# Side-chain changes in a minibinder against Colletotrichum TFIID

A phenylalanine on an exposed β-strand, met by several side chains of the binder's first helix, marks the binding site on transcription factor TFIID from Colletotrichum. The binder has 63 residues and three helices. All structures and binding effects described here are computed, and none is measured.

Target sequence, possibly a single domain of the protein: MVTTITEWYRNVVVTATTGCRLDLQLISTHARNAEYNPKRFAAVIMRIREPKTTALIFASGKMVVTGAKAQRDAWTACRKFSRILQKLGFSTEIADFKVQNIVSSFDCKFPIRLEGIALAKFGSVSYEPELFPGLVYRVQIPKVVVLMFASGKVVLTGAKSKDDIYRAFSAIWPWLQGFRVIHDKSISQTNGH

Starting binder: MSEEEMIKALIFLSGMFPVFLEIFGGKYSKEQLKEEFRQAVYGISPEYKNDKDVDKFIDEMFA

Computed backbone of the complex, before any changes:
Amino acid sequence: MVTTITEWYRNVVVTATTGCRLDLQLISTHARNAEYNPKRFAAVIMRIREPKTTALIFASGKMVVTGAKAQRDAWTACRKFSRILQKLGFSTEIADFKVQNIVSSFDCKFPIRLEGIALAKFGSVSYEPELFPGLVYRVQIPKVVVLMFASGKVVLTGAKSKDDIYRAFSAIWPWLQGFRVIHDKSISQTNGH
Amino acid sequence: MSEEEMIKALIFLSGMFPVFLEIFGGKYSKEQLKEEFRQAVYGISPEYKNDKDVDKFIDEMFA
């Protein structure tokens, strides 16, 4: 059970510090695959191919690394970004590495009656299909937001660990099963919740 | 917005963006997808609604 949850990982976002202040203009001028437009964005955007990831690098030395599908890859990416900065003359040393967001998704493999969930008024549920086709459910403990789509696709965001995802999944799975769209004519005519 | 607030927003936005594209990218044009993403962001984090910095980050993600 718990070992399959990492297959749901779509994006592992981490933060780390480089331990020194950075000259973003110098980075953008000399680093390959670096973009910096301070009028639009206060960070250098830098990309590497292996692992395929993006770093948002701030003058303070803080950076946000996104795009990894595993924590190990996020760490490898942080070290590679630090080495690029070292080659530009900055005395970087990665510290305070922290997983900040694990975005996950799965397909429950059946369509879901989102209107039924919304009418049942479970917890912190918002469903406004005129604005967004997904139902938004806010799990409070752990603090995770779940997006459910009528197709059966489910996205979880805000988790910081595998356990957060498991606990959020355990909370919503009975709803997904209980509000499965039933196409059998003898059953569907009851319009059950 | 402070650097810390900006980092928190970027953690969320950069986390959701590639997942959103992976799941829904084949259904919409680029411009439609951006508006759907913006509405998803506002639905998840209402404090970002009408936040010019967040809107700018979203625009940058789709540039």

That phenylalanine is target F58. Binder helix 1 runs from it across the target's strands to F149, helix 2 lies near target F132 and R138, and helix 3 reaches the target loop carrying R40 and F41. Each mutant is made from the running best and compared with it.

## 1. A40->E

Changing A40->E in binder helix 2 ranks lower than the starting design. The alanine rests against target F132, whereas the mutant cannot be placed on the target reliably. A longer, charged side chain probably fits poorly beside this aromatic ring, and the start remains the running best.

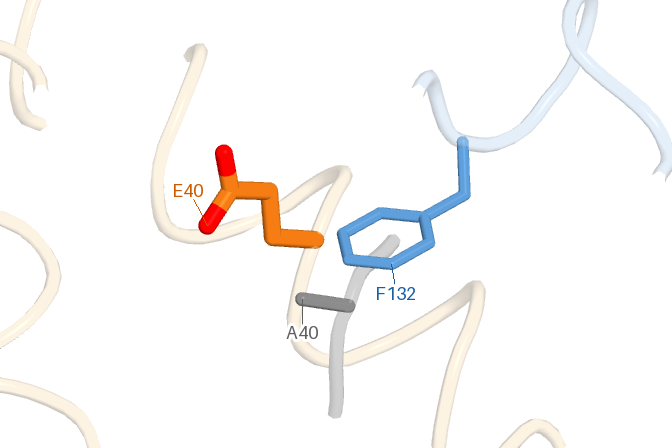
A40->E beside target F132, with the old side chain in gray, the new one in orange and the target in blue. Dashes in these pictures mark polar contacts in a single prediction; the text counts only contacts that most of the models share.

## 2. F12->L

The helix 1 change F12->L is predicted to boost binding greatly. Both side chains only graze target N101 and T157, but elsewhere binder I44 gains contact with target T157, and binder E60 settles against target R40. Removing the bulky ring may let the whole binder seat more closely. This mutant becomes the running best.

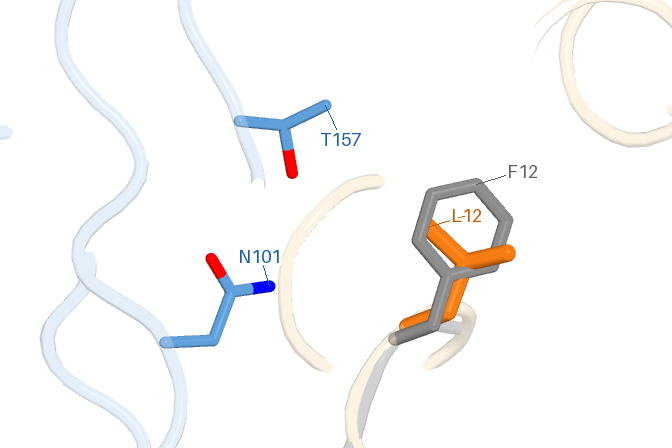
F12->L near target N101 and T157.

## 3. L12->V

With L12->V, the ranking is about the same. Valine keeps a marginal contact with target N101 and no longer reaches T157, while binder M6 picks up target F41. Either of these aliphatic side chains seems acceptable, and leucine stays.

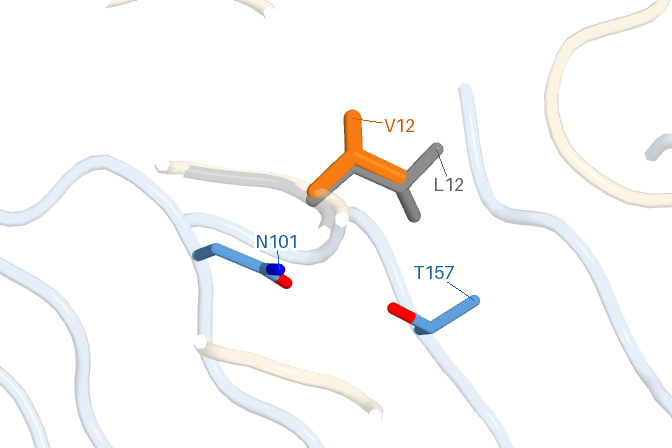
L12->V with target N101 and T157.

## 4. M16->H

The modelled interaction gets much weaker with M16->H in helix 1. Methionine lies across target V103, V155 and T157, a largely nonpolar patch of strand, and the mutant has no dependable placement. A rigid, polar ring is probably a poor substitute for a flexible hydrophobic chain, so M16 is retained.

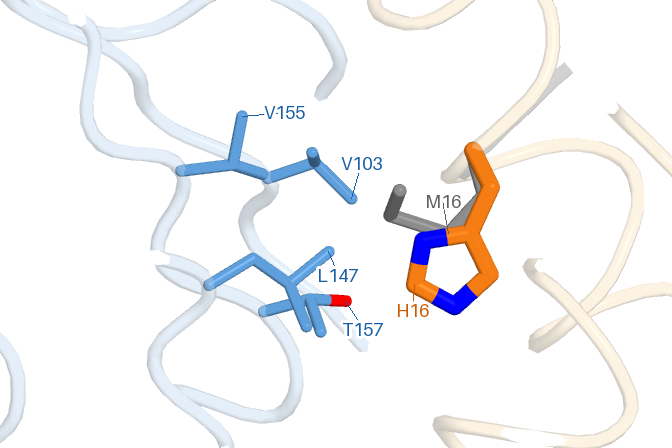
M16->H among target V103, L147, V155 and T157.

## 5. E3->D

E3->D, near the beginning of helix 1, ranks far worse. Glutamate leans on target F58 and hydrogen bonds to target S60, while aspartate hardly reaches either. Because the charge is unchanged, the loss of one methylene group of reach is the likely cause. The change is dropped.

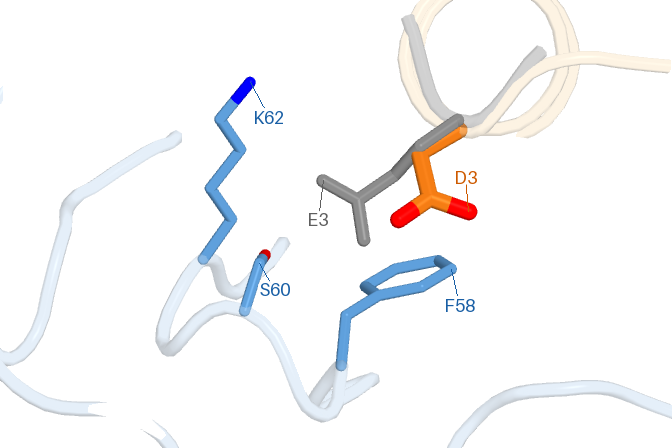
E3->D beside target F58, S60 and K62.

## 6. I44->N

In helix 2, I44->N is predicted to diminish binding sharply. Isoleucine covers target V145, L147 and T157, and with asparagine the bound arrangement becomes uncertain. An amide would find few hydrogen-bond partners on this mostly hydrophobic surface, which may explain the loss. Isoleucine stays.

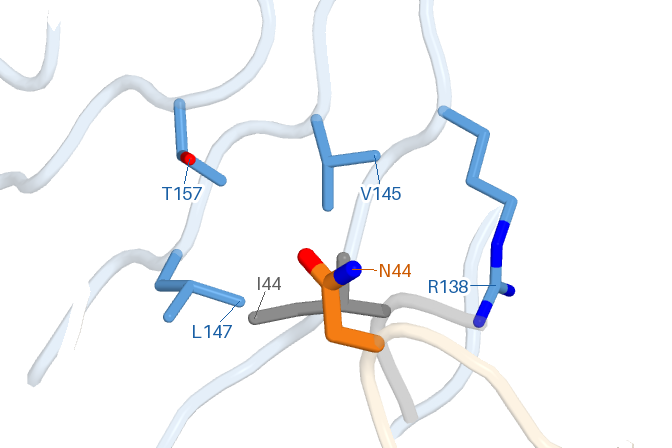
I44->N with target R138, V145, L147 and T157.

## 7. S14->D

The helix 1 mutant S14->D ranks far lower. Serine touches target T66 and makes backbone hydrogen bonds with target N11 and T66. Aspartate still touches T66 but keeps only the bond to N11. Binder I11 also parts from target T15, and binder E60 stops resting on target R40. A carboxylate held against the sheet may be costly to strip of water and may shift the helix. It is not kept.

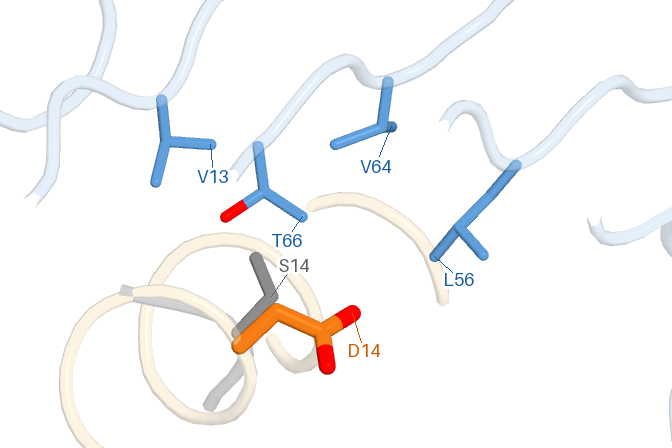
S14->D facing target V13, L56, V64 and T66.

## 8. S14->T

At the same position, S14->T ranks higher. Threonine preserves the backbone bonds with target N11 and T66 and the contact with T66, so the contacts alone do not explain the gain. Its extra methyl group may fill space against the sheet without adding charge. T14 joins L12 in the running best.

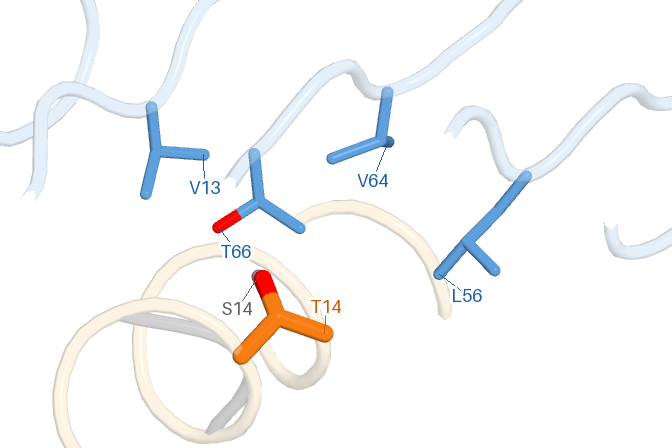
S14->T facing target V13, L56, V64 and T66.

## 9. A40->Y

A40->Y makes the modelled interaction much weaker. Alanine sits against target F132, but the tyrosine mutant yields no trustworthy complex. Since a charged and an aromatic replacement both rank lower, limited room is the simplest inference. The running best keeps alanine.

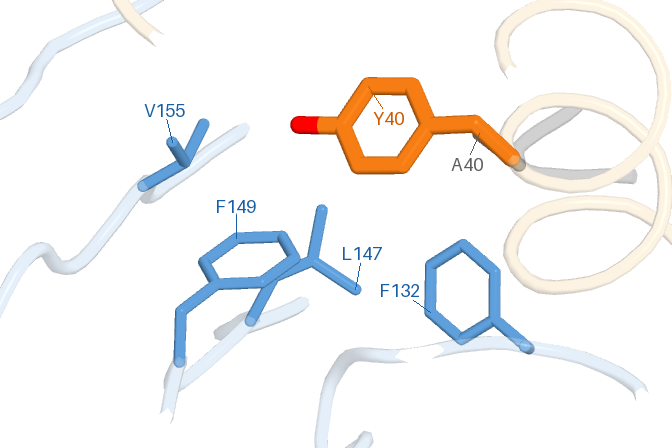
A40->Y among target F132, L147, F149 and V155.

## 10. F24->K

A large drop in predicted binding follows F24->K in helix 1. Phenylalanine nestles against target P133 and F149, whereas lysine only brushes P133. A new contact between binder I23 and target V155 does not compensate. The proline and aromatic rings probably prefer a broad nonpolar partner to a flexible, charged one, and F24 remains.

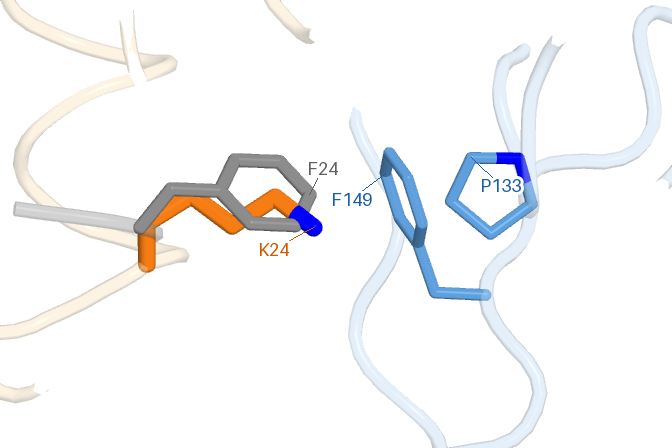
F24->K next to target P133 and F149.

## 11. F57->L

In helix 3, F57->L ranks better. Both residues lie against target F41, so the contacts offer no clear explanation. Leucine may fit this loop residue more comfortably while keeping the contact hydrophobic. The change is carried forward.

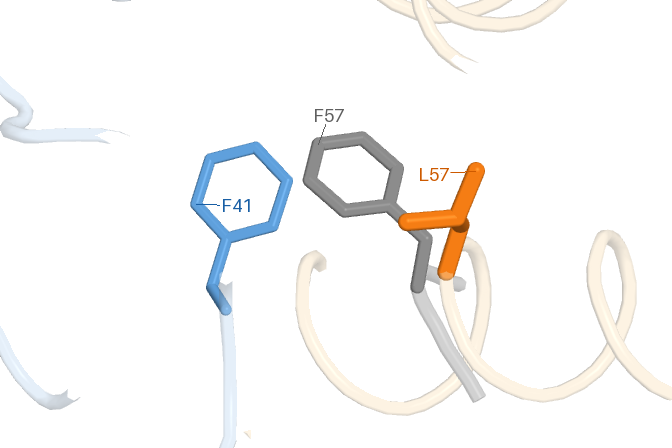
F57->L beside target F41.

## 12. E22->F

The helix 1 change E22->F ranks far worse. Glutamate and phenylalanine both contact target Y9, but in the mutant binder I11 loses its backbone hydrogen bond with target N101. The ring may displace the helix, or the lost negative charge may matter near target R10, though the contacts leave this unsettled. Glutamate is retained.

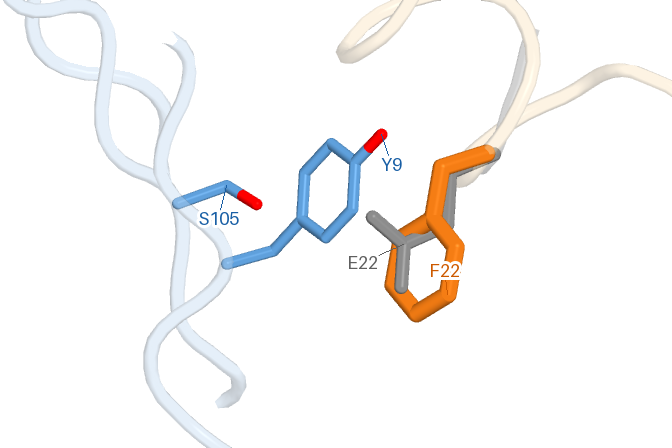
E22->F with target Y9 and S105.

## 13. E36->I

With E36->I in helix 2, the modelled interaction gets stronger. Glutamate only skims the target loop of L131, F132 and P133, while isoleucine presses against F132. Binder F24 also gains F132, binder I23 gains target F149, and binder V19 moves from target Y9 to R10. In exchange, binder Q39 leaves F132 and binder I44 loses its backbone bond with target R138. A fuller hydrophobic cluster around the target's phenylalanines plausibly outweighs those losses. This mutant becomes the running best.

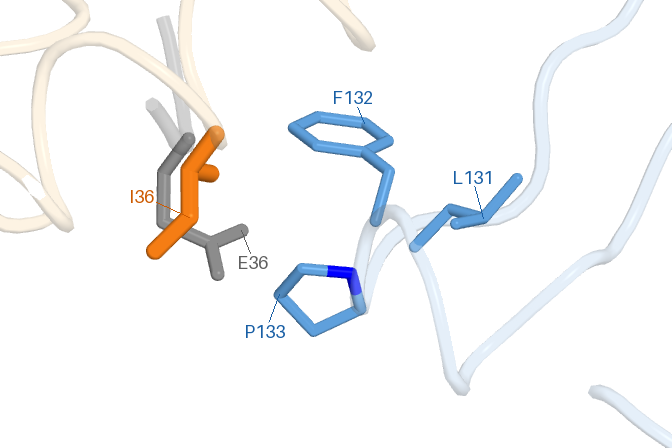
E36->I beside target L131, F132 and P133.

## 14. I11->Y

I11->Y in helix 1 leaves predicted binding essentially unchanged. Isoleucine contacts target V13, T15, Q100 and N101. Tyrosine keeps T15, Q100 and the backbone bond with N101, and trades the remaining packing for a hydrogen bond to Q100. These effects appear to cancel, and isoleucine stays.

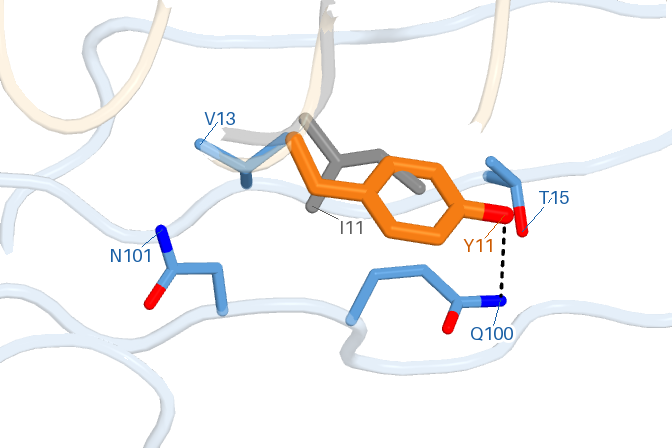
I11->Y among target V13, T15, Q100 and N101.

## 15. G15->A

The helix 1 mutant G15->A ranks about level with the running best. Alanine keeps the backbone bond with target N11 and adds contact with target N101, and binder I44 regains its bond with target R138. However, binder I11 loses its hold on N101, and binder M16 leaves target V155. The methyl group seems to redistribute contacts without net benefit, so glycine remains.

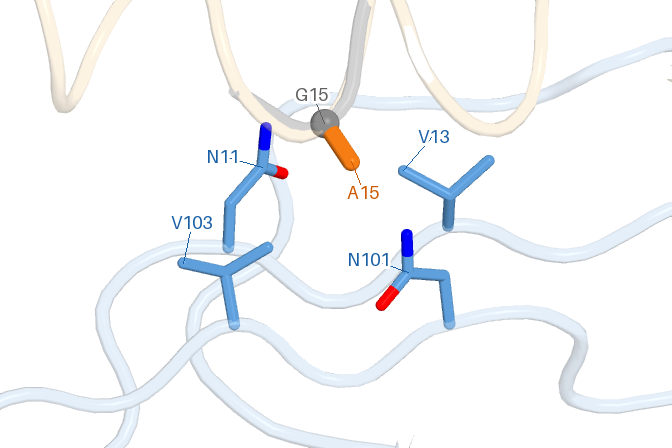
G15->A near target N11, V13, N101 and V103.

## 16. Q39->N

Little changes in the ranking with Q39->N in helix 2. Both amides touch target L131. Asparagine adds a hydrogen bond to that residue's backbone, and the bond between binder I44 and target R138 returns. Such bonds may do little more than replace bonds to water, and the change is not adopted.

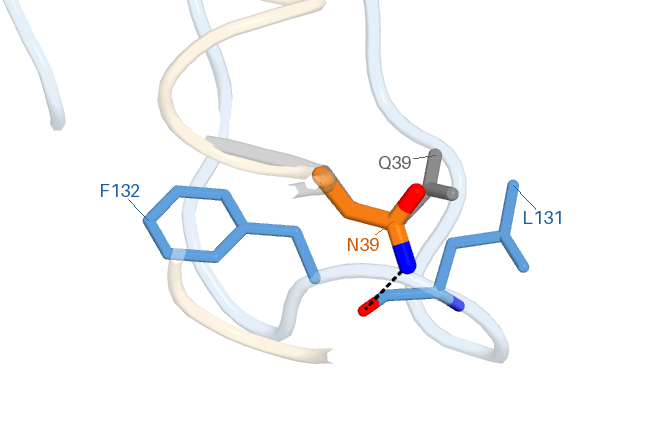
Q39->N beside target L131 and F132.

## 17. E60->F

The modelled interaction holds steady with E60->F in helix 3. Glutamate rests on target R40, and phenylalanine extends that contact to target F41 and I45. The added nonpolar contact may be offset by losing a negative charge near the arginine. The running best keeps E60.

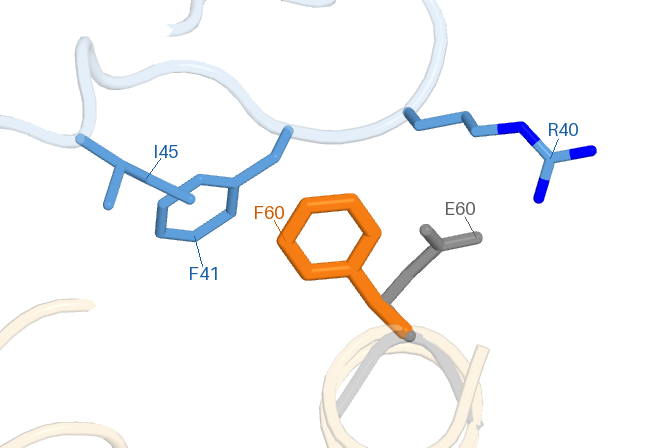
E60->F with target R40, F41 and I45.

## 18. G43->T

G43->T in helix 2 ranks about the same. Threonine retains glycine's backbone bond with target R138 and adds contact with target V136. There appears to be room for a small side chain but little reward for it, and glycine stays.

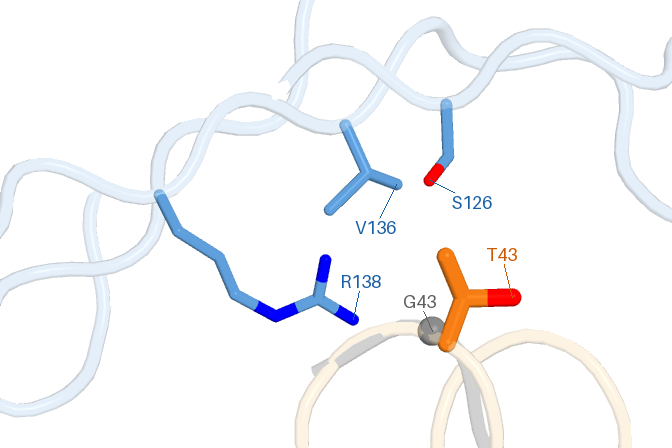
G43->T near target S126, V136 and R138.

## The resulting design

The overall best is mutant 13, which carries F12->L, S14->T, F57->L and E36->I. It ranks far higher than the start, and its interface is predicted with confidence.

Final binder: MSEEEMIKALILLTGMFPVFLEIFGGKYSKEQLKEIFRQAVYGISPEYKNDKDVDKLIDEMFA

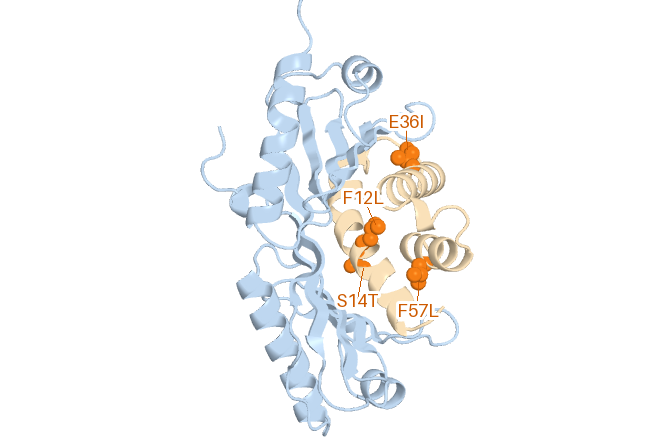
The final complex, with the target in pale blue, the binder in pale orange and the side chains that differ from the start as orange spheres.

## What this target wants from a binder

The predictions favor hydrophobic side chains over the target's strands and aromatic residues. Binder M16 and I44 cover the nonpolar strand surface around target T157, while binder F24 and I36 gather around target F132, with F24 also reaching P133 and F149. Larger is not always preferred: leucine outranks phenylalanine at binder positions 12 and 57, and position 40 favors the small alanine.

Among the binder's polar positions, the predictions favor a glutamate at 3 long enough to reach target F58 and S60, and a neutral threonine at 14 against target T66. They also favor glutamate at 22, which forms a salt bridge with target R10 in the final model. Binder positions 11, 15, 39, 43 and 60 tolerate the replacement tried at each, although the new contacts bring no clear predicted gain.

The changes to avoid are polar or charged residues at binder positions 16, 24 and 44, long or bulky ones at 40, aspartate at 3 or 14, and phenylalanine at 22.